The site on Protein BPS1, chloroplastic-like, from Malvaceae poses a problem of mixed chemistry. Its helices present a long, largely nonpolar surface bordered by both acidic and basic side chains, so a binder must cover the hydrocarbon while accommodating the charges. The starting design is a helical minibinder of 80 residues. All structures and binding effects described here are computed, and none is measured.

Target sequence: MSRPQEPHRPFFHFGNLFRNISPKGSQLSPRLLSLLNAFEATLSERLQKLVPKDKDDILSLSWMKLAMESVSEIHCDIKNLITELELPVTDWDEKWIDLYLDISVKLLDISIAFTSELARLSQGHLLLQCVLHKLESNSPDQFMRSCSLLDSWRQHIGSKNPRVETCLPILDNLVESLNLPKVKNSAKGKVLMRAMLGAKVATAYICSVFAAAFSGSGKNLLDLTVPDTLPWAQVFSHVQTTVNAEIRNIFSCGKYTVLRELDSVDGSVKKLYPLLQDGLGPIEGESFKNSVSDSVEPL

Starting binder: MRLEDIFIEIFLLRLLVYDVVIRLARRLGGVDIREIRRIVEDAFDDSRDPDSAEDILADIIRELLRRSRSRRRRRRRRRR

This is the structural model for those sequences.
């Protein structure tokens, strides 16, 4: 019986930076306003691409790839903005460097956990490829060996990855760091800090989705509230609401994985296993071998 | 789409983070960029454990954070 999944609801600390940066305000030169508007418009476009096409798109491998690509693109946009702002040395006391380096460390630590889980899933994929190869022989001896490999696969997929478990506190720390320090009397610093907020929110959310998918738990899934005065706020809220609703639905059904392609393989394996145990003809096994192969291929 | 495509995206993200960190280290000064780059490239060129390479990079970033904070403390003392 699955337990209800509760979202995280961190408080955003809305510092003076948000209230002092406005597209209509005279606080920014036309150049700085143009840079800020371009960054936030691009961020909105990147988030729009993450709006799922349908329920089946959510947590497909295709959507997961697009989400991680979006994180990279957003951080590239921050890099370009840092360059375009030409911040003087005196602005180094605005703490934006410490903020970016802190996010970078956390992101790298989290990515180690994600890479470890992907490697673990790839090992499971190799086990399934071995099963498919053995099933091609249509030998009763190879059918029995395939059952052993499927047992290994079930145990492998059902185990928890300690690396994923250790990254969850790091994700919590990333969320806690969403509170921006105050920026004194630097228009360029204010622009960068507002852009950094957008990058951090998107990064933290996407990482929480990956963490939920890999941990099999919605416990750390973020449910962030951002000021509606930000041009990207509505599309972000739409992505978050849509994706979170489906993840909670999946976990309420008691599934151990939210990856669409892996769930499909699990279903095919459950149908194939008793046929192999019973030794019921290669003809019946051939039909289900093709079904398993079709399910494994997208992996 | 395959699991490998997600591996590739995470790898590209790591390379982007490396580039930004190196650029920031140059602006902080007093950091041997060639040594940092060589360490990172060695960690990715060999048959080294990829997790070890990422731990090394995280340690480099933590050291850059420490040096940045130390420089701000020294600048504040000189202004008093």
């Amino acid at each position: 019986m699955s337990r209800p999944q509760e979202p995280h609801r961190p408080f955003f600390h809305f510092g003076n930076l948000f209230r002092n940066i406005s597209p209509k305000g005279s606080q920014l030169s036309p150049r700085l306003l143009s840079l800020l508007n371009a960054f936030e418009a691009t961020l909105s476009e990147r988030l729009q691409k993450l709006v799922p096409k349908d329920k089946d798109d959510i947590l497909s491998l295709s959507w997961m790839k697009l989400a991680m690509e979006s994180v990279s693109e957003i951080h590239c946009d921050i890099k370009n903005l840092i360059t375009e702002l030409e911040l003087p040395v005196t602005d180094w006391d605005e703490k934006w460097i410490d903020l970016y380096l802190d996010i970078s460390v956390k992101l790298l630590d989290i990515s180690i956990a994600f890479t470890s889980e992907l490697a673990r899933l790839s090992q499971g994929h190799l086990l399934l490829q071995c099963v498919l190869h053995k099933l091609e022989s249509n030998s009763p001896d190879q059918f029995m060996r395939s059952c052993s490999l499927l047992d290994s696969w079930r145990q492998h997929i059902g185990s928890k990855n300690p690396r994923v478990e250790t990254c969850l506190p790091i994700l919590d720390n990333l969320v806690e760091s969403l509170n921006l320090p105050k920026v004194k009397n630097s228009a360029k610093g204010k622009v960068l800090m507002r852009a950094m907020l957008g990058a951090k929110v998107a990064t933290a959310y996407i990482c929480s989705v990956f963490a939920a998918a890999f941990s099999g738990s919605g416990k750390n899934l973020l449910d962030l509230t951002v000021p509606d005065t930000l041009p990207w706020a509505q599309v972000f809220s739409h992505v978050q609401t849509t994706v979170n609703a489906e993840i909670r639905n999946i976990f309420s059904c008691g599934k151990y994985t939210v990856l669409r392609e892996l769930d499909s393989v699990d279903g095919s394996v459950k149908k194939l296993y008793p046929l192999l145990q019973d030794g019921l003809g290669p003809i019946e096994g051939e039909s289900f071998k093709n079904s398993v192969s079709d399910s494994v291929e997208p992996l | 789409m395959r699991l490998e495509d997600i591996f590739i995206e995470i790898f590209l993200l790591r390379l982007l983070v490396y580039d930004v960190v190196i650029r920031l280290a140059r602006r902080l000064g007093g950091v041997d960029i060639r040594e940092i780059r060589r360490i990172v490239e060695d960690a990715f060129d060999d048959s080294r454990d990829p997790d070890s390479a990422e731990d090394i990079l995280a340690d480099i970033i933590r050291e850059l954070l420490r040096r940045s904070r130390s420089r701000r403390r020294r600048r504040r003392r000189r202004r008093r």

The binder meets the target mainly through its first and third helices. Every edit is to the binder, and each candidate is compared with the parent sequence, the best design up to that point.

## Candidate 1

R2G versus the parent sequence: the predicted advantage goes to the variant. Binder Arg2, at the start of the first helix, rests against target Leu299, whereas glycine only grazes Leu61, Pro298 and Leu299. The contacts do not explain the gain, although shedding a bulky cation may suit this nonpolar corner. The edit is carried forward.

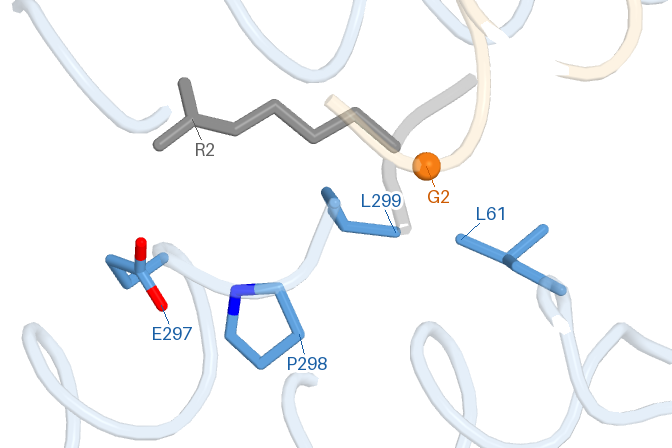
R2G near target Leu61, Pro298 and Leu299, with the old side chain in gray, the new residue in orange and target residues in blue. Each close-up shows one of several predicted models, with close polar atoms joined by dashes; the text counts only contacts that most of the models share.

## Candidate 2

The L3S+R14L+L16E+R72N variant looks like a far worse binder in the prediction, and it cannot be placed reliably on the target. In the parent, binder Leu3 contacts target Leu61 and Leu121, binder Arg14 meets Leu108, binder Leu16 lies along Ser72, His75, Cys76 and Lys79, and binder Arg72 pairs with Asp98. Making two interface leucines polar while removing a salt bridge plausibly costs too much, but no single edit can be blamed. The parent stays.

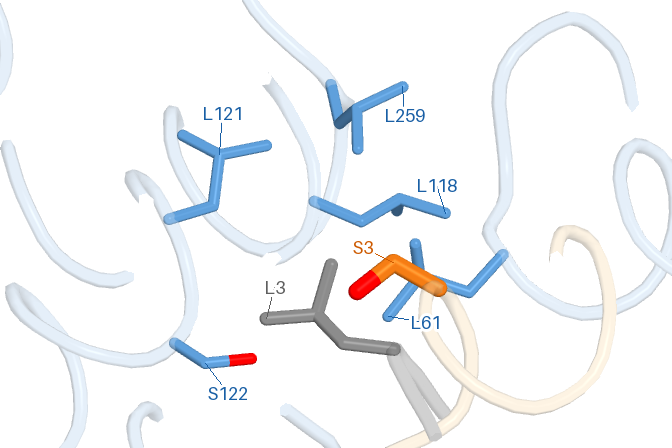
L3S near target Leu61, Leu118 and Leu121, with the variant laid onto the parent's pose.

## Candidate 3

All told, R23Y+L28Y is predicted to bind more strongly. Binder Arg23 sits near the like charge of target Lys79; tyrosine removes that pairing and brushes Ile82 and Thr83. Binder Tyr28 keeps the leucine's contact with target Ile97, adds Val89 and Trp96, and hydrogen-bonds to the Leu87 backbone. Either reduced repulsion or better reach toward the target loop could account for the gain. Both edits are kept.

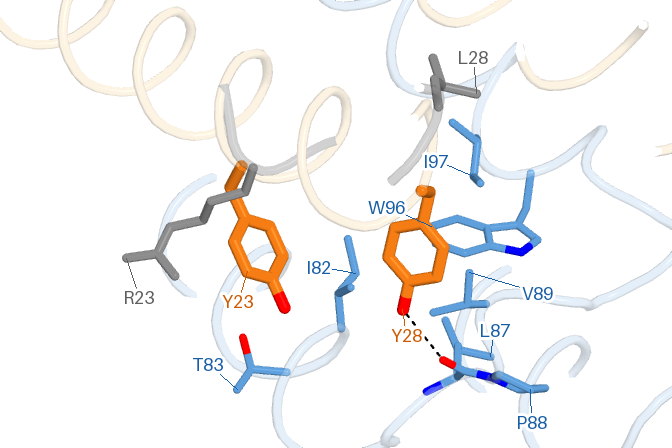
L28Y and R23Y beside target Ile82, Thr83, Leu87, Val89, Trp96 and Ile97.

## Candidate 4

L13F+D19E+V20T+S68Y is predicted to enhance affinity. Binder Phe13 retains the leucine's contacts with target Val71, Ser72 and Leu107 and extends to Met68 and His75. On the binder's third helix, Tyr68 reaches target Ile97 and Leu101, where serine had no steady partner. Binder Glu19 preserves the salt bridge to target Lys79, while binder Thr20 leaves that lysine but stays on Tyr100. The two rings probably cover more nonpolar surface, though their effects are not isolated. All four edits enter the parent.

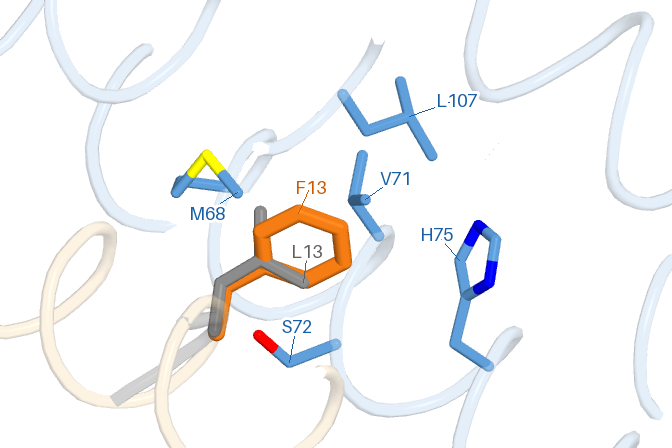
L13F among target Met68, Val71, Ser72, His75 and Leu107.

## Candidate 5

F7I+L16I+F44R versus the parent sequence is a predicted tie. Binder Ile7 keeps target Leu118 but loses the phenylalanine's contact with Thr115. Binder Ile16 meets target Ser72, His75 and Cys76, just as leucine does, and position 44 on the second helix has no lasting target contact with either residue. The interface swaps conserve hydrophobic character, which may explain the tie. None is adopted.

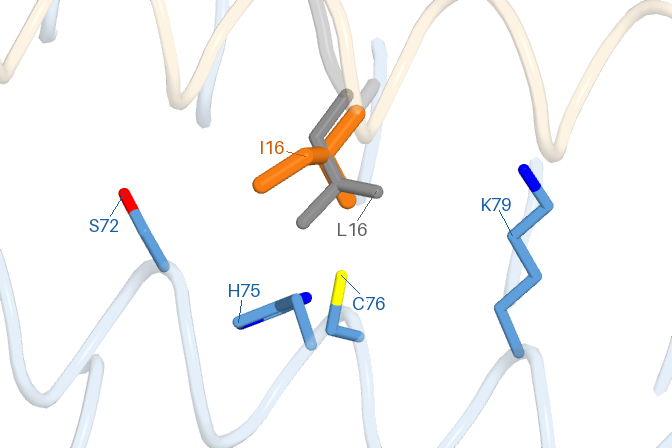
L16I beside target Ser72, His75, Cys76 and Lys79.

## Candidate 6

The L3F+E9R+V17I+R69K variant looks neither better nor worse in predicted binding. Binder Phe3 adds target Leu118 and Leu262 to the leucine's contacts. Binder Arg9 turns a repulsion from target Glu69 into a salt bridge but brings positive charge near Lys65, so it may simply exchange one conflict for another. Binder Ile17 still meets target Ser104 and Leu108, and binder Lys69 still pairs with Asp102. The parent is unchanged.

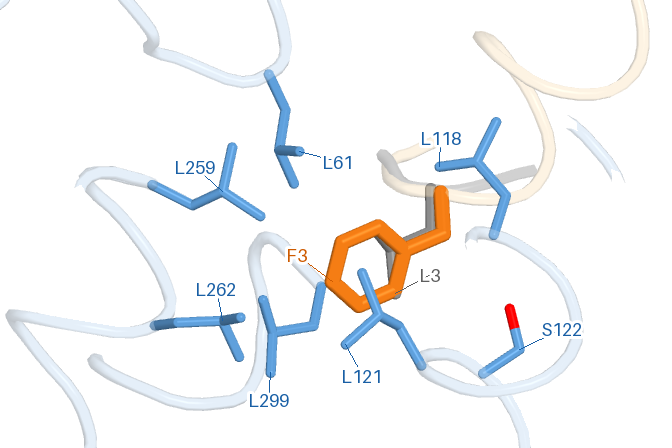
L3F among target Leu61, Leu118, Leu121, Leu262 and Leu299.

## Candidate 7

Overall, the R48G variant is expected to bind much as the parent does. Position 48 lies in a binder loop, and neither arginine nor glycine engages the target steadily, consistent with a side chain that contributes little to the interface. The edit is not retained.

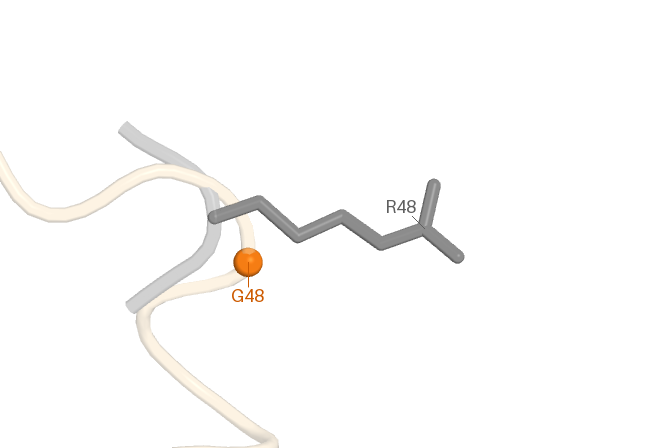
R48G, with the parent laid onto the variant's pose and no target residue close enough to draw.

## Candidate 8

E19H+A58Q+R75M is affinity-enhancing in the prediction. Binder Ala58 scarcely reaches target Ile112, whereas glutamine lies against Leu108 and Ile112 and hydrogen-bonds to Asp109. Binder His19 gives up the salt bridge to target Lys79, and binder position 75 remains without a steady contact. Glutamine's carbon chain and polar tip seem well matched to this mixed patch, although the gain belongs to the set. All three edits are carried forward.

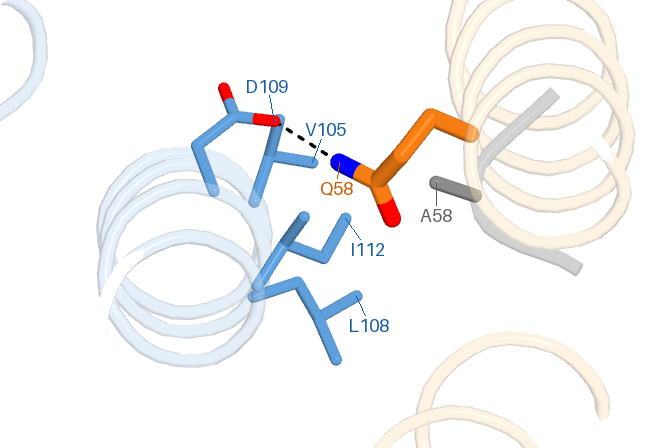
A58Q beside target Val105, Leu108, Asp109 and Ile112.

## Candidate 9

L3F+E9R+E54V versus the parent sequence: a large predicted advantage to the parent, with no dependable binding arrangement for the variant. In the parent, binder Leu3 contacts target Leu121 and Leu299, binder Glu9 meets Lys65, Met68 and Glu69, and binder Glu54 rests on Ile112. L3F and E9R were tolerated in candidate 6, so suspicion falls on E54V, although the surrounding sequence now differs. The edits are dropped.

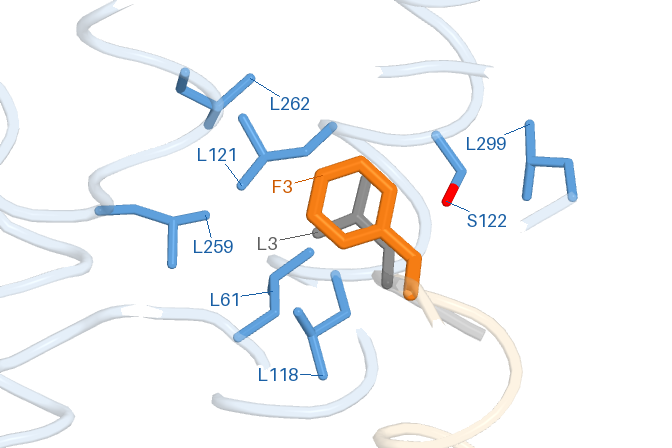
L3F near target Leu61, Leu118, Leu121, Leu262 and Leu299.

## Candidate 10

The L3F+F7I+L16I variant looks level with the parent in predicted binding. Binder Phe3 extends beyond the leucine's partners to target Leu61, Leu118, Ser122 and Leu262. Binder Ile7 keeps target Thr115 and Leu118 and adds Ala119, while binder Ile16 reproduces the leucine's contacts. The broader packing brings no evident benefit, suggesting that the existing side chains already suffice. The parent stays.

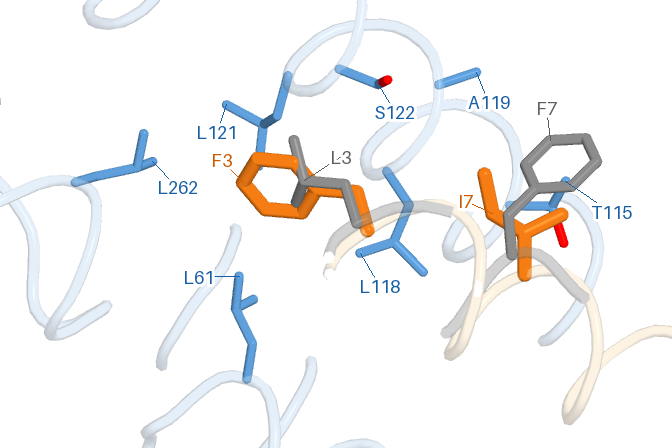
L3F and F7I beside target Leu61, Thr115, Leu118, Ala119, Leu121 and Leu262.

## Candidate 11

Taken together, Y18F+Y28E+E54K+Y68H is predicted to bind far more weakly, and its placement on the target is uncertain. The edits replace binder Tyr18 on target Leu108, binder Tyr28 on Leu87, Val89 and Ile97, binder Glu54 on Ile112, and binder Tyr68 on Asp98 and Leu101. The hydrogen bonds from the last two tyrosines, to the Leu87 backbone and to Asp98, are also at stake. A carboxylate facing the nonpolar loop residues and charge reversal at position 54 are both plausible causes. None is kept.

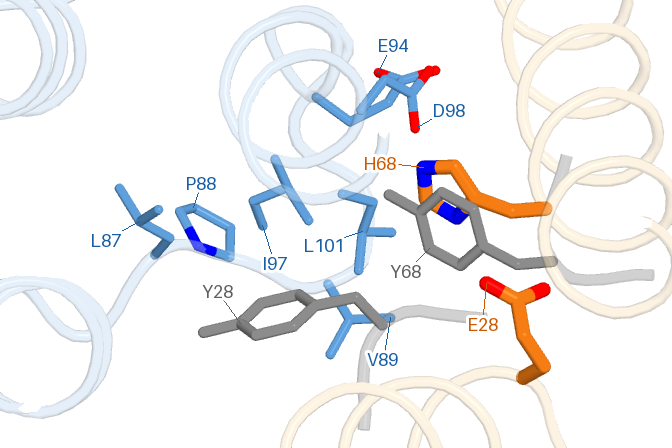
Y28E and Y68H near target Leu87, Val89, Ile97, Asp98 and Leu101, with the variant laid onto the parent's pose.

## Candidate 12

R34E+E54V is predicted to reduce affinity sharply. Position 34, on the binder's second helix, has no steady target contact before or after, and binder Val54 meets target Ile112 as glutamate does. Elsewhere, binder Arg69 loses its salt bridge to target Asp102. The local contacts do not explain so large a loss. Every candidate that replaces Glu54 fares much worse, however, so its negative charge near target Arg163, or its greater helix propensity than valine, may matter. The parent is retained.

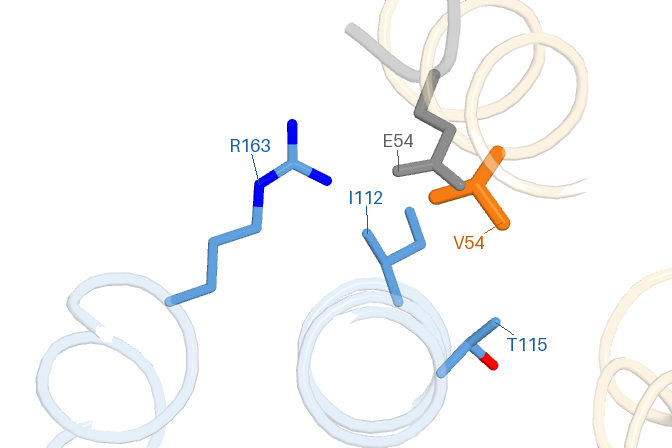
E54V near target Ile112, Thr115 and Arg163.

## Candidate 13

V17I+L65I+R79M versus the parent sequence: the predicted advantage lies with the variant. Binder Ile17 keeps the valine's contacts with target His75, Ser104 and Leu108, and binder Ile65 stays on Leu101. Binder Met79 trades the arginine's hydrogen bond to the target Thr90 backbone for packing against Thr90, while keeping Trp92. A subtly better nonpolar fit is possible, but the contacts single out no edit, and V17I also appeared in the tied candidate 6. All three are carried forward.

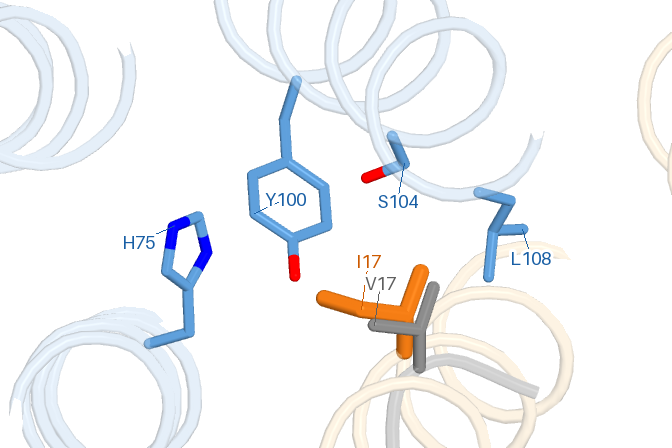
V17I among target His75, Tyr100, Ser104 and Leu108.

## Candidate 14

The F7I variant looks neither stronger nor weaker in predicted binding. Isoleucine keeps target Leu118 and exchanges Thr115 for Ala119. Because this edit stands alone, it suggests that binder position 7 does not need an aromatic ring. The parent stays.

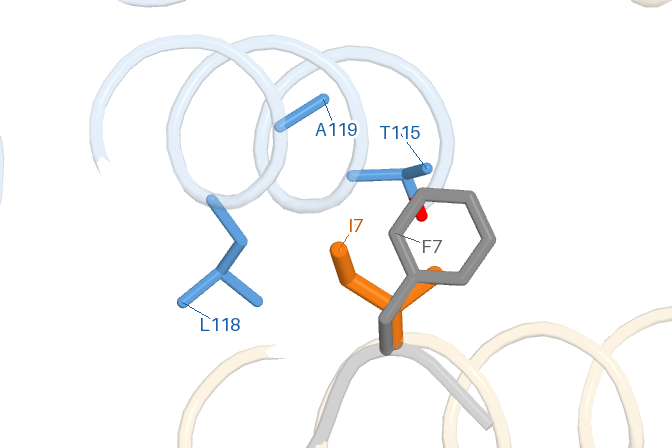
F7I beside target Thr115, Leu118 and Ala119.

## The resulting design

Candidate 13 is the best design overall. It is predicted to bind far better than the starting design, and its interface is modelled with confidence.

Final binder: MGLEDIFIEIFLFRLLIYHTVIYLARRYGGVDIREIRRIVEDAFDDSRDPDSAEDILQDIIRELIRRYRSRRRRMRRRMR

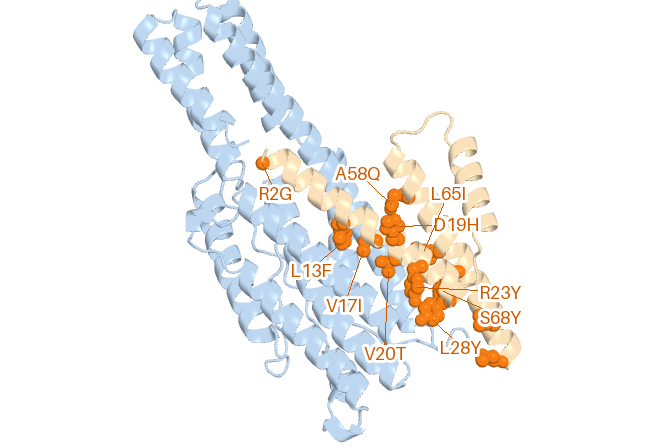
The final complex, with the target in pale blue, the binder in pale orange and side chains that differ from the start as orange spheres.

## What the target wants

The predictions favor a hydrophobic stripe along the binder's first helix. Positions 3, 6, 7 and 10 cover target Leu61, Met64, Met68, Leu118 and Leu121, while Phe13, Leu16 and Ile17 continue toward His75, Leu107 and Leu108. Positions 3, 7 and 16 accept alternative hydrophobic residues without evident gain. Binder Tyr28 and Tyr68 cover the region around target Ile97, with the former also bonding to the Leu87 backbone.

On the binder's third helix, the favored pattern is largely polar: Asp55 pairs with target Arg163, Gln58 and Arg62 engage Asp109, and Arg69 bridges Asp98 and Asp102. Binder Ile65 and Met79 add nonpolar contacts with target Leu101 and Trp92, respectively, and glycine is preferred over arginine at binder position 2.

The predictions argue against replacing binder Glu54, putting polar or charged residues at positions 3 and 16, or making position 28 acidic. These cautions all rest on combined edits, so each individual cause remains an inference.